A tyrosine on a helix of the target, the Transcription regulator PadR N-terminal domain-containing protein from Actinomycetes, is the landmark of this site, offering both a ring to pack against and a hydroxyl for hydrogen bonding. Around it lie a serine, some nonpolar side chains and a group of arginines. The binder is an 83-residue minibinder. All structures and outcomes here are a model's predictions, and none has been tested by experiment.

Target sequence: MTLAVAKVLRVFIEEPDAPRYGLELMKATGLPSGSLYPVLARLERAGWVRSSRERIDPAVEGRPPRRYYRLTPDGLASARTELAALTEQLSPPRRTTHGIAQPEGGRA

Starting binder: SRAALEAELRLLKAAKADYARTIRRYIRKVVPGVHLPLISDIVDFTLKNVDPDASEDAAFLKELAEEYASVGYNIRKVERRLA

Backbone model:
Amino acid sequence: MTLAVAKVLRVFIEEPDAPRYGLELMKATGLPSGSLYPVLARLERAGWVRSSRERIDPAVEGRPPRRYYRLTPDGLASARTELAALTEQLSPPRRTTHGIAQPEGGRA
Amino acid sequence: SRAALEAELRLLKAAKADYARTIRRYIRKVVPGVHLPLISDIVDFTLKNVDPDASEDAAFLKELAEEYASVGYNIRKVERRLA
Repeated sequence: MTLAVAKVLRVFIEEPDAPRYGLELMKATGLPSGSLYPVLARLERAGWVRSSRERIDPAVEGRPPRRYYRLTPDGLASARTELAALTEQLSPPRRTTHGIAQPEGGRA
Repeated sequence: SRAALEAELRLLKAAKADYARTIRRYIRKVVPGVHLPLISDIVDFTLKNVDPDASEDAAFLKELAEEYASVGYNIRKVERRLA
């Protein structure tokens, strides 16, 4: 998992049910459009996100419809697993006591 | 507030410039040999002529052109509020 992918997934995880727009994601991640949109395409191909177009009347709203992205249920589960694994890899070594399957995530 | 609107305007203009750079890169991939020096002409051409079903790059270019137009519209909205 690349850093760019991790940045994007972290934004989705903050509010898993929220629709996300490309401009919002660029702002939140600091990624330029040339980096962000290939990540979104890869996540959509993997089935982790799905895109839709706004259902608006452009004449009434005064703007074109925007595309938005949402995590799929599989995407939510996978993103949580992958970000947890990344966080564990970056953490300092912990003093372990006895135990497996601990809330500390000492594992694999 | 006026300061918040001015900050939003700066962010929108930066995003518009970023979209323009990416659009210029992808138009060369999707429509080789086209020579349109103005970004507004590239975006207009893309919205009118590029079939998003022709390739993954064509779909991406069309999406970028739509986002560029949407940001442009939002810039004008903020500018009217500041006037």

At the start, Asp18, Tyr19 and Thr22 on binder helix 1 gather around target Ser33, with Tyr19 also reaching target Tyr37. On binder helix 3, Phe60, Glu63 and Leu64 lie against Tyr37, while Glu56, Glu63 and Glu66 form salt bridges with target Arg45, Arg67 and Arg53, respectively. Each mutant is made from, and compared with, the working design, meaning the best design so far. Substitutions always refer to the binder.

The mutant p.Glu67Tyr, in helix 3, is predicted to be strongly deleterious. Glu67 only grazes target Tyr37, Arg66 and Arg67. The new ring packs against Tyr37, but binder Glu63 loses its own packing there, and binder Tyr73 loses its hydrogen bond to the backbone of target Gly62. A bulky ring here may crowd its neighbors, and it also removes a negative charge near arginines. Glu67 stays.

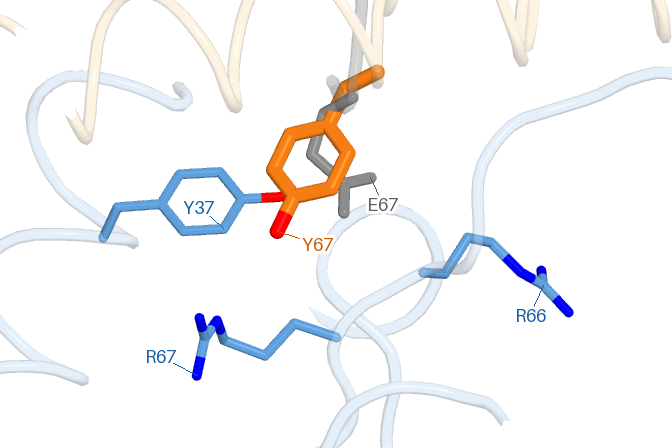
Close-up of p.Glu67Tyr, with the old side chain in gray, the new one in orange, and target Tyr37, Arg66 and Arg67 in blue. Dashes in these pictures mark polar contacts in a single prediction; the text counts only contacts that most of the models share.

Combining p.Leu12Val and p.Asp18Ser in helix 1 is predicted to impair binding. Position 12 makes only glancing contact with either side chain. Ser18 retains the aspartate's packing against target Pro32 and its hydrogen bonding to target Ser33, but gives up target Met26, which binder Ala15 now meets. The lost carboxylate may matter on this positively charged target, though the two substitutions cannot be separated. Neither is kept.

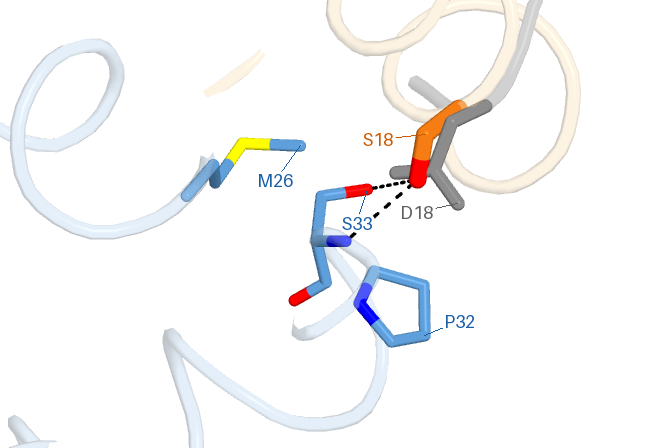
The p.Asp18Ser substitution beside target Met26, Pro32 and Ser33.

With p.Tyr19Ser and p.Glu67Met, the binder is predicted to bind much worse. Tyr19 rests against target Met26, Ser33 and Tyr37 and hydrogen-bonds to Tyr37, whereas the short serine scarcely reaches Ser33. Met67 gains packing against target Gly22, Leu23, Met26 and Tyr37. That new contact apparently cannot replace the tyrosine, and the methionine may carry a cost of its own. The working design is unchanged.

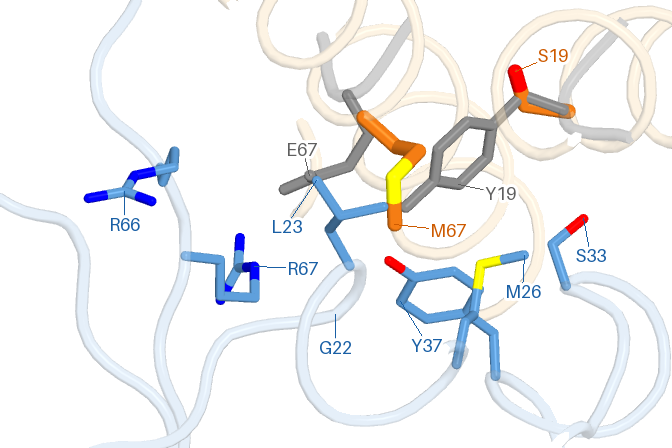
The p.Tyr19Ser and p.Glu67Met substitutions among target Gly22, Leu23, Met26, Ser33 and Tyr37.

On its own, p.Tyr19Gln is predicted to impair binding severely. The mutant cannot be placed reliably on the target, so there are no new contacts to read. Glutamine can form hydrogen bonds, but it lacks the flat ring that lies against target Met26 and Tyr37, a plausible reason for the loss. Tyr19 is retained.

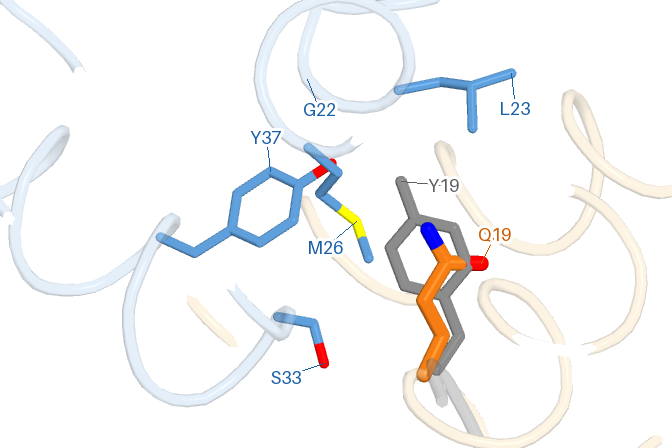
Close-up of p.Tyr19Gln with target Met26, Ser33 and Tyr37.

The pair p.Ala4Glu and p.Tyr19Leu is predicted to be highly deleterious. Position 4, early in helix 1, has no consistent target contact before or after. Leu19 still meets target Met26 and Ser33 but loses both the packing and the hydrogen bond with target Tyr37. Binder Asp18, Glu63 and Tyr73 also shed contacts, although binder Val71 gains target Leu23. Position 19 is the likelier cause, and both substitutions are dropped.

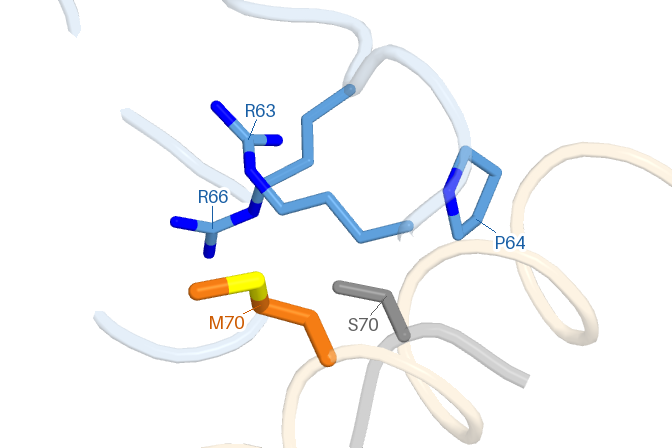
SWAP of serine for methionine at binder position 70 (p.Ser70Met), beside target Arg63, Pro64 and Arg66.

Made just before that pair, from the same working design, the mutant carrying p.Arg25Phe and p.Ser70Met is predicted to be neutral. In helix 1, Arg25 only brushes target Gly34, and Phe25 finds no lasting partner. In helix 3, Met70 lies against target Arg63 and Arg66, where serine made only faint contact with Pro64 and Arg66. The added packing brings no net gain, and neither substitution is kept.

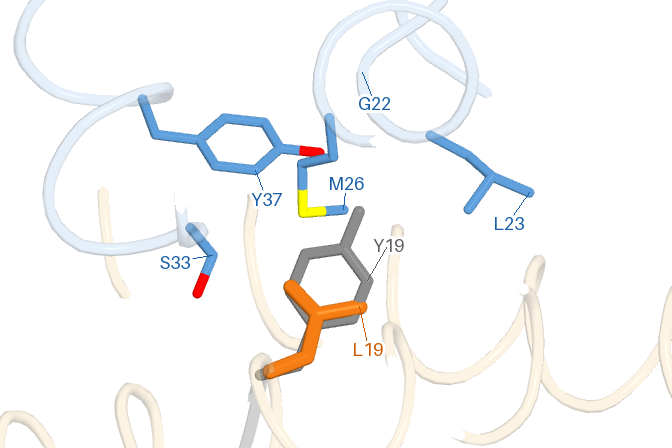
The p.Tyr19Leu substitution, from the mutant also carrying p.Ala4Glu, beside target Met26, Ser33 and Tyr37.

The single substitution p.Asp18His is predicted to be strongly deleterious. Asp18 fits against target Met26 and Pro32 and hydrogen-bonds to the side chain and backbone of target Ser33. The histidine mutant has no dependable placement. A larger, mostly uncharged ring probably cannot reproduce that compact polar fit, so Asp18 stays.

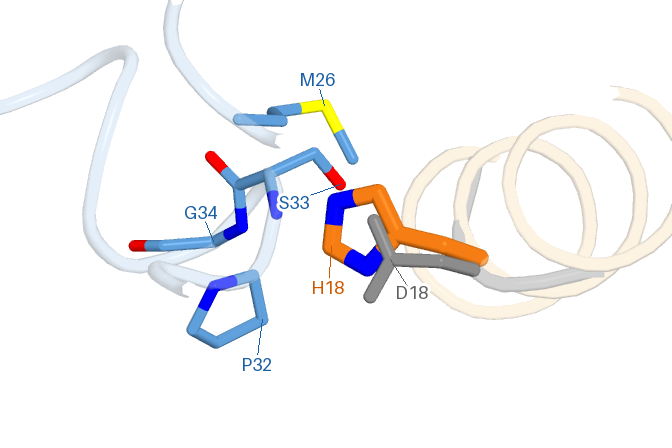
The p.Asp18His mutant laid onto the earlier design's pose, with target Met26, Pro32, Ser33 and Gly34.

Carrying p.Tyr19Leu alone, the binder is predicted to bind far worse. Leucine again keeps target Met26 and Ser33 and loses target Tyr37, and new contacts from binder Glu67 to target Gly22 and Leu23 do not compensate. This substitution is therefore enough to cause a large loss without p.Ala4Glu. Hydrophobicity alone seems insufficient at position 19, and the tyrosine remains.

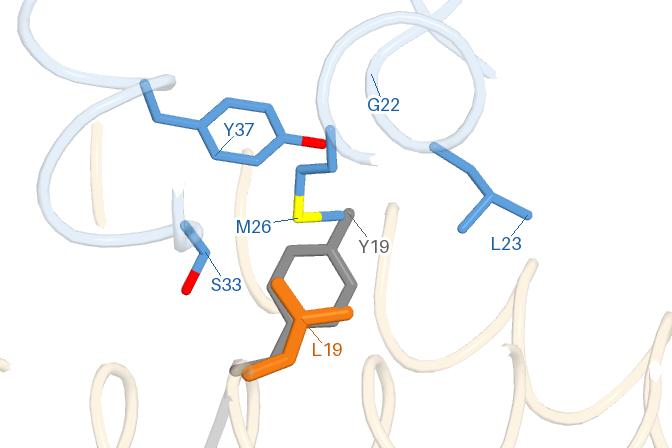
Close-up of p.Tyr19Leu with target Gly22, Leu23, Met26, Ser33 and Tyr37.

Together, p.Asp18Gln and p.Tyr19Leu are predicted to impair binding greatly. The model gives no trustworthy arrangement to compare with the original hydrogen bonds to target Ser33 and Tyr37. Since Leu19 is already costly alone, the share due to glutamine is unknown. The starting sequence remains the working design.

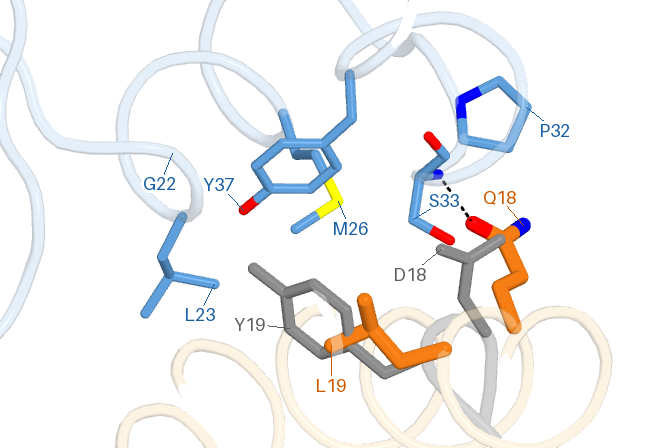
The p.Asp18Gln and p.Tyr19Leu substitutions with target Met26, Pro32, Ser33 and Tyr37.

In helix 3, p.Glu66Tyr with p.Glu67Asp is predicted to improve binding. Position 66 trades its salt bridge with target Arg53 for packing against Arg53 and target Pro64, and binder Glu63 takes up a salt bridge to that arginine. Asp67, one methylene shorter than glutamate, turns a glancing contact with target Tyr37 into a hydrogen bond. The shorter acid may hold its carboxylate at a better distance, although neither substitution is tested alone. The gain comes despite lost contacts with target Tyr69 and Gly62, and both substitutions enter the working design.

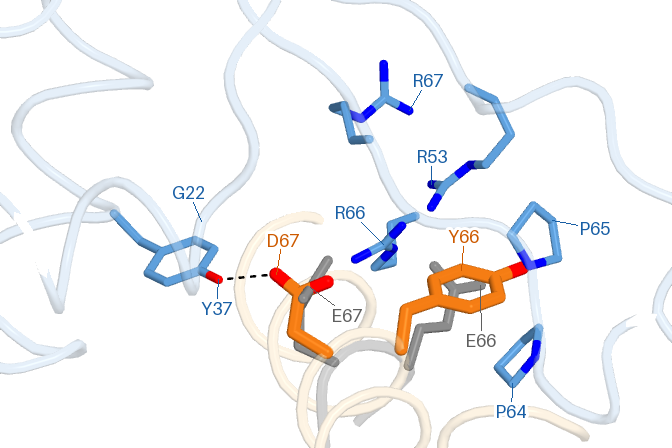
The p.Glu66Tyr and p.Glu67Asp substitutions with target Tyr37, Arg53, Pro64, Arg66 and Arg67.

The mutant p.Phe60Ile, also in helix 3, is predicted to be beneficial. Isoleucine keeps the phenylalanine's contacts with target Tyr37 and Pro38 and adds target Ala41. Binder Glu56 now meets Ala41 too, and binder Thr22 settles against target Ser33 and Gly34, while binder Asp18, Tyr19 and Tyr66 give up contacts with target Met26, Leu23 and Pro64, respectively. The smaller, branched side chain may let the binder sit more snugly on this target helix. Ile60 is carried forward.

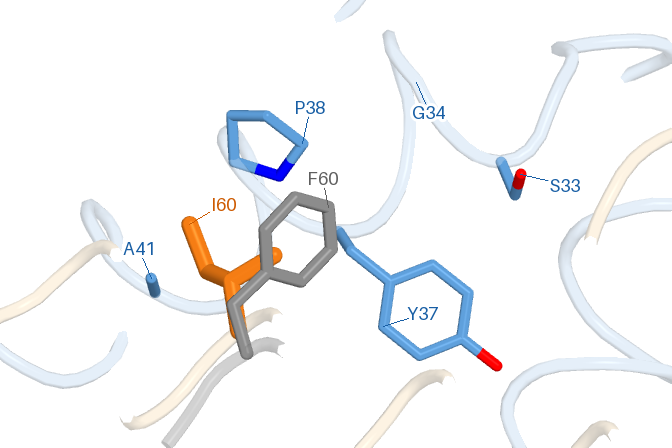
Close-up of p.Phe60Ile with target Ser33, Gly34, Tyr37, Pro38 and Ala41.

Introducing p.Ala15Leu and p.Tyr66Glu is predicted to leave binding about the same. In helix 1, Ala15 hardly reaches target Leu23, whereas leucine lies against Leu23, Met26 and Lys27. Glu66 recovers its salt bridge with target Arg53 as binder Glu63 loses its own. The effects may each be small or may cancel. The working design keeps Ala15 and Tyr66.

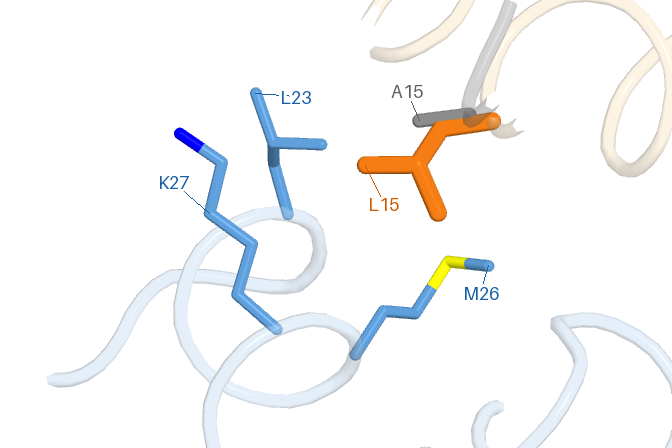
The p.Ala15Leu substitution beside target Leu23, Met26 and Lys27.

Farther along helix 3, p.Asn74Gln is predicted to be neutral. Asparagine has no persistent target contact, and the longer glutamine only skims target Leu23, while binder Thr22 loses its packing against target Ser33. The position appears peripheral, and Asn74 stays.

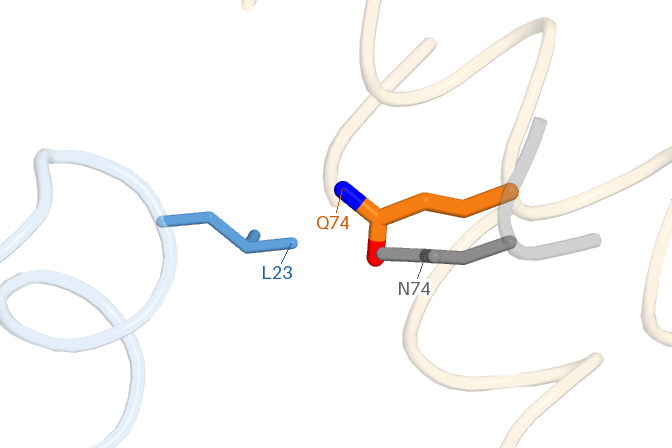
Close-up of p.Asn74Gln with target Leu23.

A binder with p.Tyr66Glu and p.Ser70Asp is predicted to bind about as well as the working design. Glu66 replaces ring packing with a salt bridge to target Arg53, and Asp70 forms one with target Arg66, which serine only grazed. Binder Glu63, however, loses its bridges to target Arg53 and Arg67, so charge pairing seems to be redistributed without net benefit. Both mutants that restore Glu66 are neutral, hinting that Asp67 matters more than Tyr66, but each carries a second change. Neither substitution is adopted.

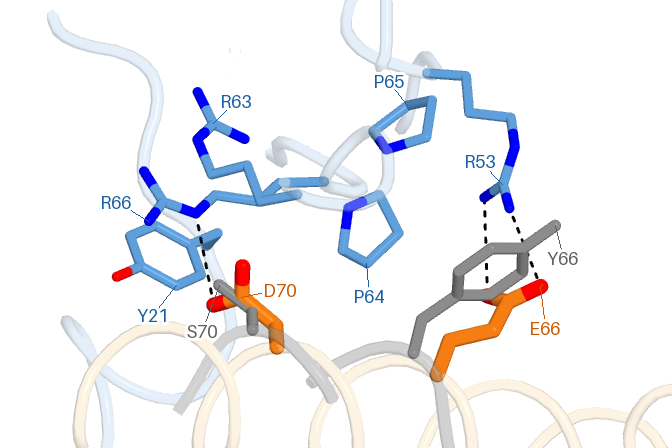
The p.Tyr66Glu and p.Ser70Asp substitutions with target Arg53, Arg63, Pro64 and Arg66.

In helix 1, p.Leu12Ile is predicted to make no appreciable difference. Leucine's faint contact with target Leu23 disappears, and contacts elsewhere shift, with binder Asp18 regaining target Met26 and binder Thr22 losing target Gly34. Position 12 seems to contribute little directly to the interface. Leu12 is retained.

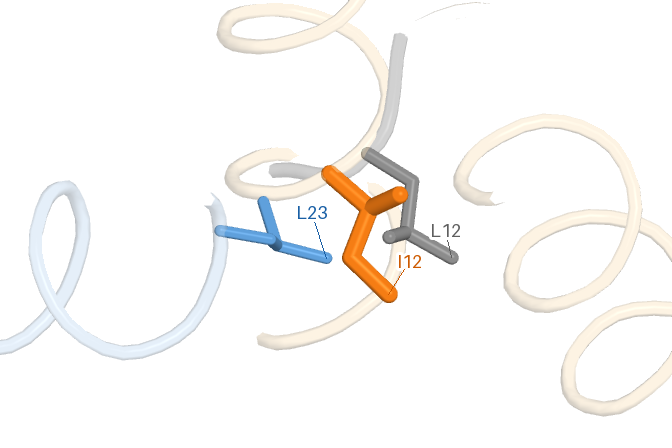
Close-up of p.Leu12Ile with target Leu23.

The adjacent helix 3 substitutions p.Glu63Tyr and p.Leu64Tyr are predicted to be severely deleterious. Tyr63 spreads over target Tyr37, Leu40, Ala41, Arg67 and Tyr69 and hydrogen-bonds to target Glu44, but it cannot make the glutamate's salt bridges to target Arg53 and Arg67. Tyr64 keeps leucine's contact with Tyr37 and extends to hydrogen-bond with target Ser33 and Gly34. Meanwhile, binder Asp18 and Thr22 lose hydrogen bonding to Ser33. The rings may displace helix 1 as well as cost charge pairing, though their separate effects are unknown. Both are discarded.

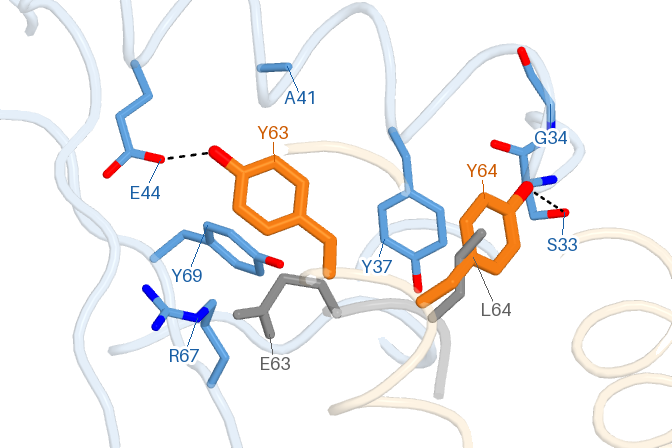
The p.Glu63Tyr and p.Leu64Tyr substitutions with target Ser33, Gly34, Tyr37, Glu44, Arg67 and Tyr69.

The mutant p.Glu8Gln, in helix 1, is predicted to be neutral. Glu8 forms a salt bridge with target Lys27, and the uncharged glutamine holds no stable contact. That bridge apparently adds little, as is common for ion pairs exposed to water. Glu8 stays.

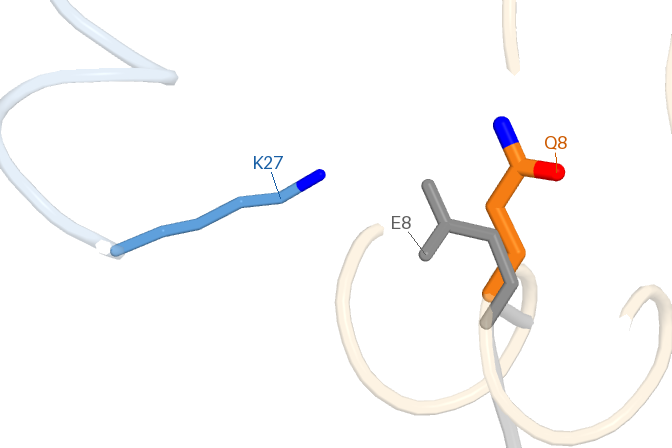
Close-up of p.Glu8Gln with target Lys27.

The best design overall carries p.Phe60Ile, p.Glu66Tyr and p.Glu67Asp. It is predicted to bind far better than the starting binder, and its interface is modelled with confidence.

Final binder: SRAALEAELRLLKAAKADYARTIRRYIRKVVPGVHLPLISDIVDFTLKNVDPDASEDAAILKELAYDYASVGYNIRKVERRLA

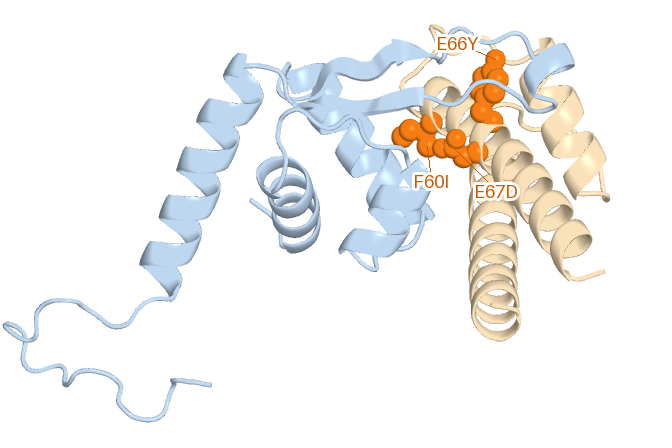
The whole final complex, with the target in pale blue, the binder in pale orange and the side chains that differ from the start as orange spheres.

The predictions favor a binder that surrounds target Tyr37 and Ser33 from two helices. On helix 1, they favor tyrosine at 19, whose ring and hydroxyl engage Tyr37, and aspartate at 18, which hydrogen-bonds to Ser33 alongside binder Thr22. On helix 3, they favor a compact, branched hydrophobic residue at 60 against target Tyr37, Pro38 and Ala41, and a short acid at 67 within reach of Tyr37. Binder Glu63 supplies salt bridges to the target's arginines, binder Leu64 adds packing against Tyr37, and position 66 appears able to meet target Arg53 with either tyrosine or glutamate. The predictions disfavor replacing binder Tyr19, putting histidine at 18, and placing tyrosine at 67 or at 63 and 64 together. Extra contacts at binder positions 15, 70 and 74 bring no clear predicted gain in the mutants tried, so the fit around Tyr37 and Ser33 comes first.